Client: The target is a DUF1795 domain-containing protein from Promicromonosporaceae.

Target sequence: MTKQLNMAPGGMRIVLPGSWTRIPLEDPEQTVAFVKRFVKRQTGKADRLAKVRRETVQDLLASARDAAQVGVHTYLMSLEILPRVPFPAALLFLDQSWTEASRSALAEGDVEGALTATFGDVEMGDSRNGPFGRRWEVLTQTLGEEELLTLRLEYFVPYPDGSRVLLARANVPNIPQAEPFGLLFNEIMDSITFPDPDEPEDVPTETAGAAAERPAAVTATA

Starting minibinder, 66 residues: MTVLEIAYKIFEKNYIKKYKDFDESIFIYFFISLIVFQVYISFNEDPNSPIAKKYMKKIKKLKKSL

Folding the sequences together gives this model.
Amino acid sequence: MTKQLNMAPGGMRIVLPGSWTRIPLEDPEQTVAFVKRFVKRQTGKADRLAKVRRETVQDLLASARDAAQVGVHTYLMSLEILPRVPFPAALLFLDQSWTEASRSALAEGDVEGALTATFGDVEMGDSRNGPFGRRWEVLTQTLGEEELLTLRLEYFVPYPDGSRVLLARANVPNIPQAEPFGLLFNEIMDSITFPDPDEPEDVPTETAGAAAERPAAVTATA
Amino acid sequence: MTVLEIAYKIFEKNYIKKYKDFDESIFIYFFISLIVFQVYISFNEDPNSPIAKKYMKKIKKLKKSL
């Protein structure tokens, strides 16, 4: 079962497979309340696991706090792609301003040069939003006596107005092979659209109530 | 092979017969802990730092309970 998830207006829209949850980062008290509720809903309230539940809440709160401190404005987490089909993944977004050198390259239409000047070596790709940069890294990590593959992805997606770059970082742990997940995230990144402030107001295909509740919690600014 | 097919194979091979014997919560704690660790090291943190080792130690304990 695949769900589409529309992110808040004002920054970007993205289509995500499966069930994704956004951790609100704007207000620390809201973050604490959300994380506690989220973990309780996912795992229940068994007393024998109360210590592990509390530790997991604290670890996720620390993760959210650290992400906010480095400028992440959108923290997405997935546990399943379908009911009872595991898909533990994180997708984090932040914005980066172009440097003066990169703006010079952009003025000449040289997107690859601009991305290289700002971020170093990247693999160039094409999307509906134009050229973008990507890095793929496959890590082998030891977990006890087992080795696990982790796919780490970075995407560098220029905003259409030339003001900044959307940085996306994805982490997909515990996989037997990386390439199919890399192709999945290429499709996810290709789904990104950037609403034009002058365009007609988007009407959610799903529900107005969900959109009204979500945009206030998801709104991100650079 | 699609991401869905791979996810099903991981689920079948590693977890399906354990569902009957596990508290369903440990599965979720394990996945959240994996995510937290991966996000931590993705910001160029040292994978051998005390914090990274603490996260990995928790992940190892949870995996043994699966």

How does the binder sit?

Consultant: Its second helix makes most of the contact, running from target T43 and L79 to a largely hydrophobic patch around V70 and L92. The first helix lies along target P176, P180 and L184, and the third reaches D59 and L143. All structures and outcomes here are computed, not measured, so real binding may differ. The baseline is the best design so far, initially this one.

Client: Binder M1 has no lasting contact, while F43 sits against target V70, V72, L92 and R169. Is M1→F + F43→V predicted to gain or lose affinity?

Consultant: It loses a great deal of predicted affinity. F1 only grazes target E187, and V43 touches A67 and V70. Valine is probably too short to fill the patch, though either substitution could contribute.

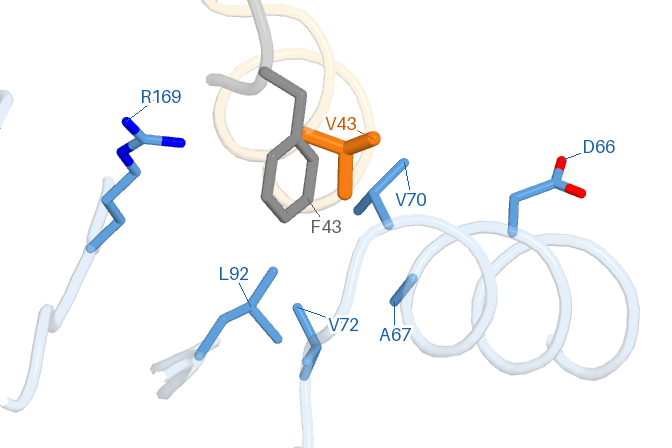
F43→V, old side chain gray and new orange, with target V70, V72, L92 and R169 in blue. Only one of the repeated predictions is pictured each time, with dashes for its possible hydrogen bonds; only those that persist from model to model count as bonds in the text.

Client: Binder I10 touches target P176, D23 pairs with R48, Y29 hydrogen-bonds to T43 and covers L49, V52, R53 and T56, and V36 meets D59, L60 and S63. Should I10→S + D23→W + Y29→S + V36→M bind worse?

Consultant: Yes, far worse in the prediction, with no reliable placement on the target. The serines remove nonpolar surface and tryptophan removes a charge, but the blame cannot be divided.

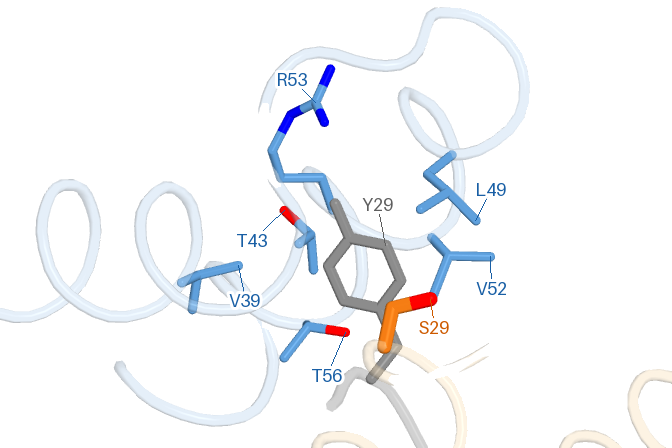
Y29→S, with target T43, L49, V52, R53 and T56.

Client: Binder S25 hydrogen-bonds to the backbone of target T43, and K60 leans on L143. Should we expect S25→T + K60→V to improve things?

Consultant: No, expect no meaningful change. T25 trades the hydrogen bond for contact with target T43 and L49, and V60 touches L143 and G144. These exchanges may roughly balance.

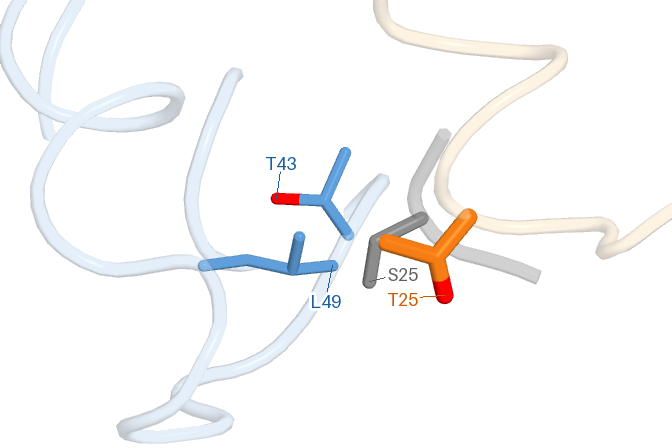
S25→T, with target T43 and L49.

Client: Weaker or stronger with M1→I + D23→W? Binder M1 is free, and D23 has its salt bridge to target R48.

Consultant: Weaker, as modelled. I1 brushes target E187, and W23 lies against L79 and E80. The salt bridge goes, as does binder Y15's hydrogen bond to target N174. The new ring contacts apparently fail to compensate.

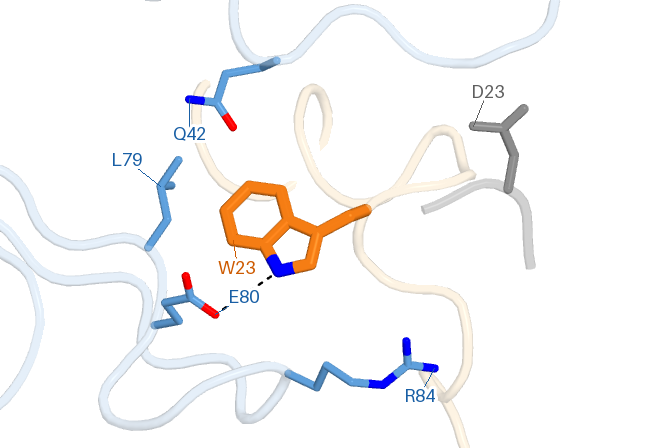
D23→W, with target L79 and E80, the old binder overlaid on the new pose.

Client: Binder E24 and N44 have no settled partners, F27 touches target P86, and Y29 spans T43 to T56. How would you classify the effect of E24→Y + F27→I + Y29→L + N44→H on binding?

Consultant: Predicted binding is increased, making this the baseline. Y24 hydrogen-bonds to target E80 and rests against R84, while H44 hydrogen-bonds to D66. L29 keeps contact with T43, V52, R53 and T56 without a hydroxyl, and I27 has no stable contact here. New polar partners at both ends of the helix may explain the gain, though no substitution is isolated.

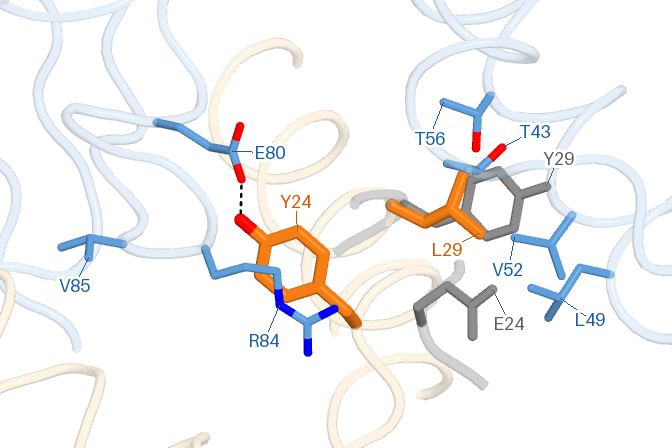
Y29→L + E24→Y, with target T43, V52, T56, E80 and R84.

Client: Binder I6 now only skims target P180. Does I6→W gain or lose predicted affinity?

Consultant: Neither; computed affinity is conserved, and I6 stays. The larger ring reaches target E179, P180 and L183, so extra contact alone seems insufficient here.

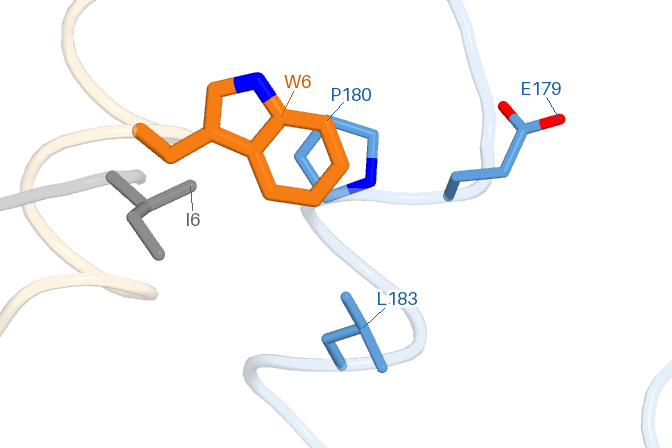
I6→W, with target E179, P180 and L183.

Client: Binder L29 nestles among target T43, V52, R53 and T56, and I59 touches L143. Should L29→W + I59→L bind worse than the baseline?

Consultant: Yes, it is predicted to. L59 still meets target L143, but W29 touches L49 and R53, abandoning T43, V52 and T56. Tryptophan may be too broad for a site that accommodates leucine or tyrosine.

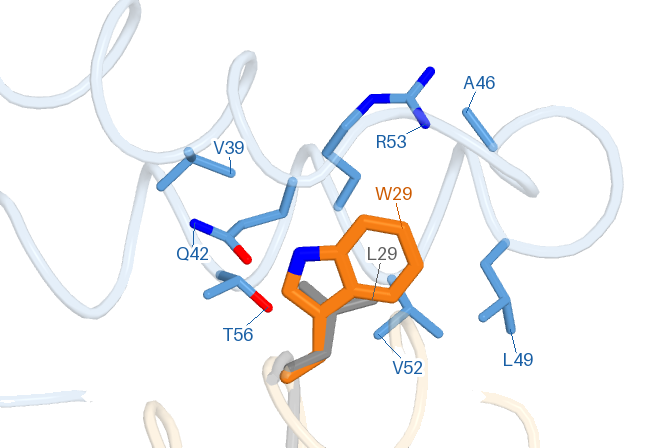
L29→W, with target L49, V52, R53 and T56.

Client: Binder I28 touches target T43 and L79, F30 touches L143, S42 meets R152 and bonds through its backbone to R169, and K54 pairs with D59. Should we expect improvement from I28→L + F30→L + S42→E + K54→S?

Consultant: No, expect a steep decline, with no trustworthy binding arrangement. Reshaped hydrophobic side chains, crowding at binder position 42 or the removed lysine charge could each matter.

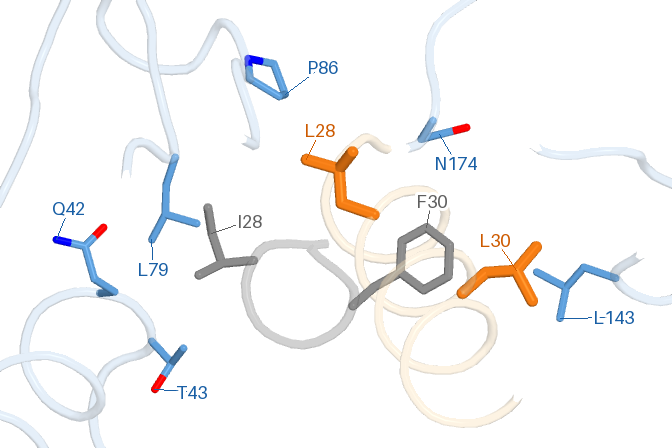
I28→L + F30→L overlaid on the earlier design's pose, with target T43, L79 and L143.

Client: Binder V3 rests on target L184 and E187. Weaker or stronger with V3→P?

Consultant: Stronger, by prediction, and it becomes the baseline. P3 touches target L183 and E187, while binder A7, F11 and Y15 gain contacts with target F181, P88 and V85, respectively. Proline is well tolerated in a helix's first turn and may help seat this one.

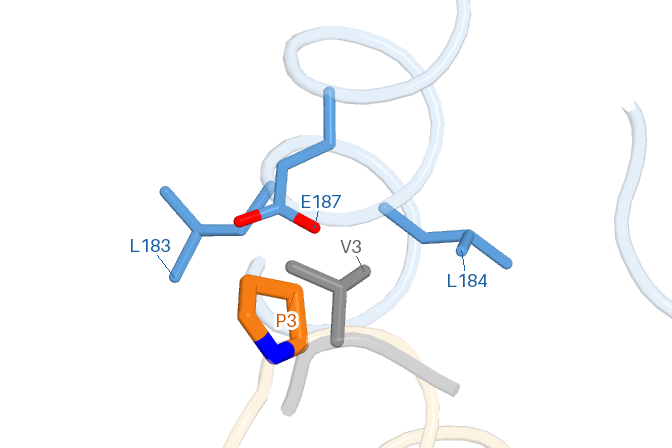
V3→P, with target L183, L184 and E187.

Client: Binder F43 now contacts target V70, V72, L92, L94 and R169. Would you class binding with F43→I as increased, decreased or unchanged?

Consultant: Greatly decreased in the prediction. The binder shifts, I43 finds no lasting partner, and binder A7 and F11 lose contacts too. The ring's reach into the patch appears to help hold this design in place.

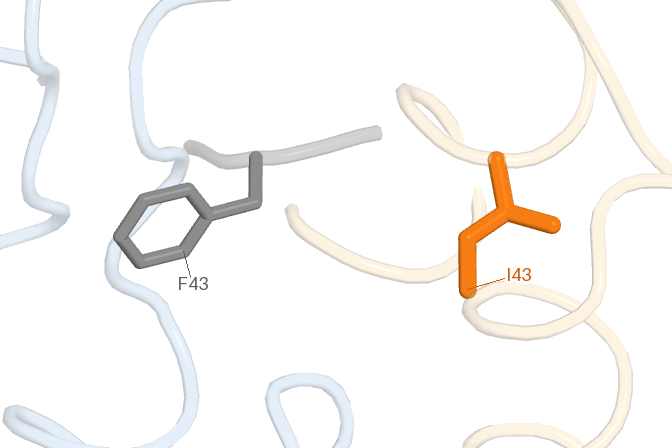
F43→I, the old binder overlaid on the new pose.

Client: Binder I35 lies on target M77, P88 and A89, V36 on D59, L60 and S63, F43 in its patch, and Y55 on D59. Does I35→V + V36→E + F43→Q + Y55→F gain or lose affinity?

Consultant: Computed affinity falls sharply, and the complex has no dependable geometry. Glutamate beside target D59 could be repelled, and glutamine suits a hydrophobic patch poorly, but these remain guesses.

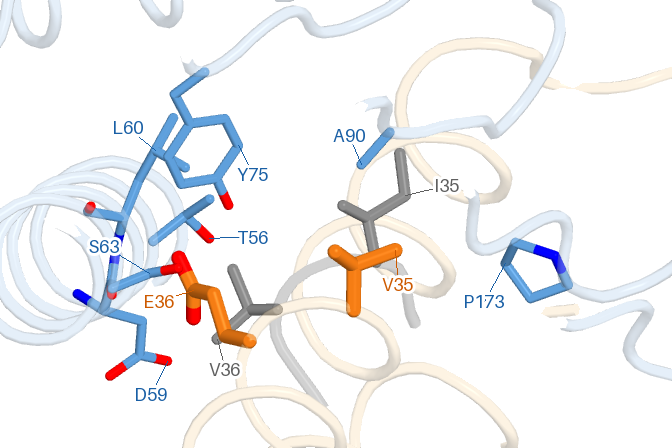
I35→V + V36→E overlaid on the earlier design's pose, with target D59, L60 and S63.

Client: Binder F11 covers target V85 through P88 and F181, and V36 touches D59, L60 and S63. Should F11→M + V36→I bind worse?

Consultant: No, it is expected to bind better and is the new baseline. M11 touches target I81, F87 and F181, while I36 keeps valine's partners. Flexible methionine may fit more comfortably, or isoleucine may fill its space better.

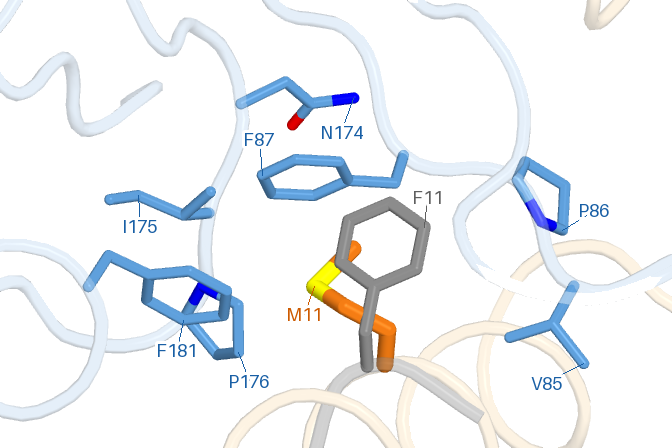
F11→M, with target V85, P86, F87 and F181.

Client: Binder L4 touches target P17 and L184, I6 touches P180, Y24 bonds to E80 beside R84 and P86, and F31 covers P86 and P88. Should we expect improvement from L4→R + I6→V + Y24→H + F31→M?

Consultant: No, expect little difference. R4 keeps target P17, V6 keeps P180, H24 keeps R84 and the E80 hydrogen bond, and M31 keeps both prolines. Preserving most partners may explain the tolerance.

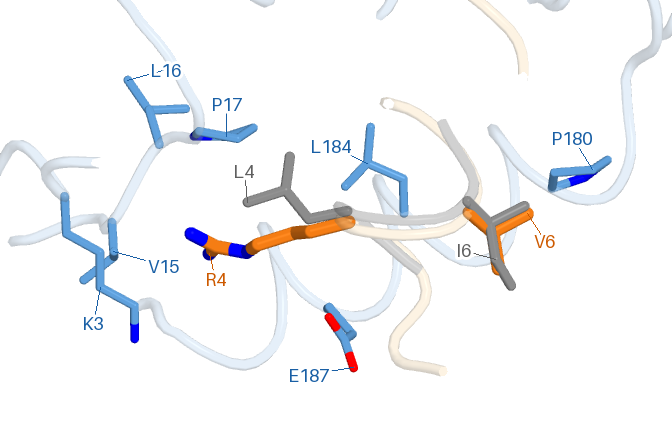
L4→R + I6→V, with target P17, P180 and L184.

Client: Binder A7 touches target F181, M11 touches I81, F87 and F181, N14 touches P176, and I41 hardly reaches R152. Weaker or stronger with A7→V + M11→V + N14→Y + I41→V?

Consultant: Neither, as predicted. V7 adds target P180 and L184, Y14 hydrogen-bonds to N174, and V11 and V41 keep the old contacts. Binder Q38 switches its hydrogen bond from target Q141 to R152 and loses P173, so gains and losses may cancel.

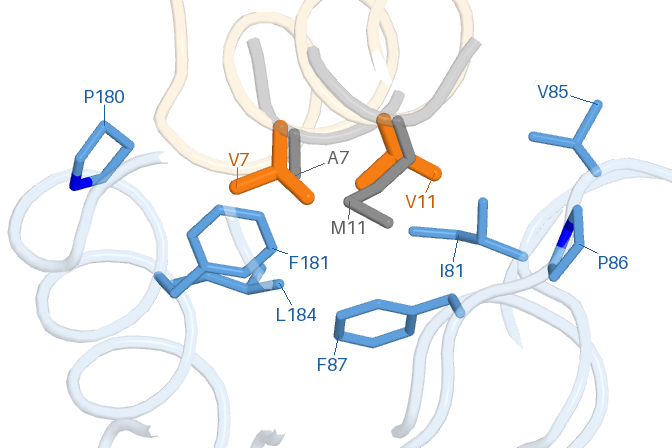
M11→V + A7→V, with target I81, F87, P180, F181 and L184.

Client: Binder L4 sits on target P17 and L184, and F43 in the patch around V70 and L92. How would you classify L4→E + F43→I?

Consultant: Predicted binding is essentially unchanged. E4 hydrogen-bonds to target T2 and keeps P17, while I43 settles against D66, A67 and V70. The contacts don't explain why isoleucine is tolerated now; the accompanying glutamate or the updated baseline may compensate.

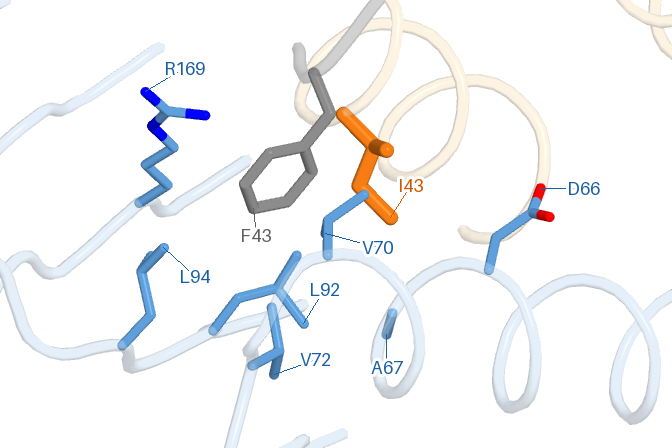
F43→I, with target D66, A67, V70, V72 and L92.

Client: Binder L4 has those same partners, and Y8 lies against target I81 and L82. Does L4→E + Y8→K gain or lose affinity?

Consultant: It loses predicted affinity. E4 hydrogen-bonds to the backbone of target M1, K8 has no persistent contact, and binder P3, A7 and I10 each lose contact with a partner. Since E4 was tolerated in the previous mutant, removing the ring from the hydrophobic loop is the likelier cause.

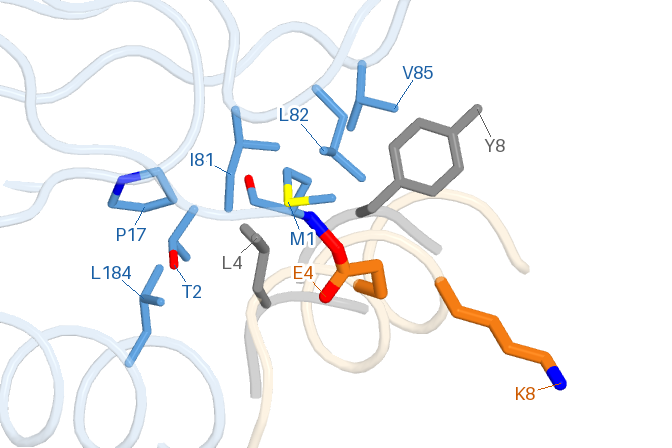
L4→E + Y8→K, with target M1, P17, I81 and L82.

Client: Which design is best overall?

Consultant: The one carrying V3→P + F11→M + E24→Y + F27→I + Y29→L + V36→I + N44→H. It is predicted to bind far better than the start, with a confidently modelled interface.

Final sequence: MTPLEIAYKIMEKNYIKKYKDFDYSIIILFFISLIIFQVYISFHEDPNSPIAKKYMKKIKKLKKSL

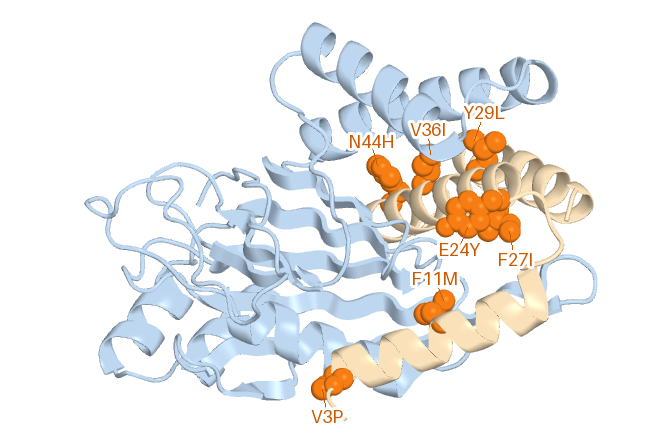
The final complex, target pale blue and binder pale orange, with side chains that differ from the start as orange spheres.

Client: What does this target want from a binder?

Consultant: The predictions favor a hydrophobic second helix, with binder I28, L29, I32, I35, I36 and V39 covering the surface around target T43, T56, L60, L79 and L92. Phenylalanine is safest at binder 43, since smaller residues usually accompany large losses. The favored polar contacts are binder D23 with target R48, tyrosine or histidine at 24 with E80, and H44 with D66.

On the binder's first helix, they favor proline at 3, tyrosine at 8, and methionine or valine at 11, facing target F87 and F181; positions 4 and 6 are permissive. Avoid tryptophan at binder 23 or 29, lysine at 8, and polar replacements along the hydrophobic face, bearing in mind that these cautions rest on combined substitutions.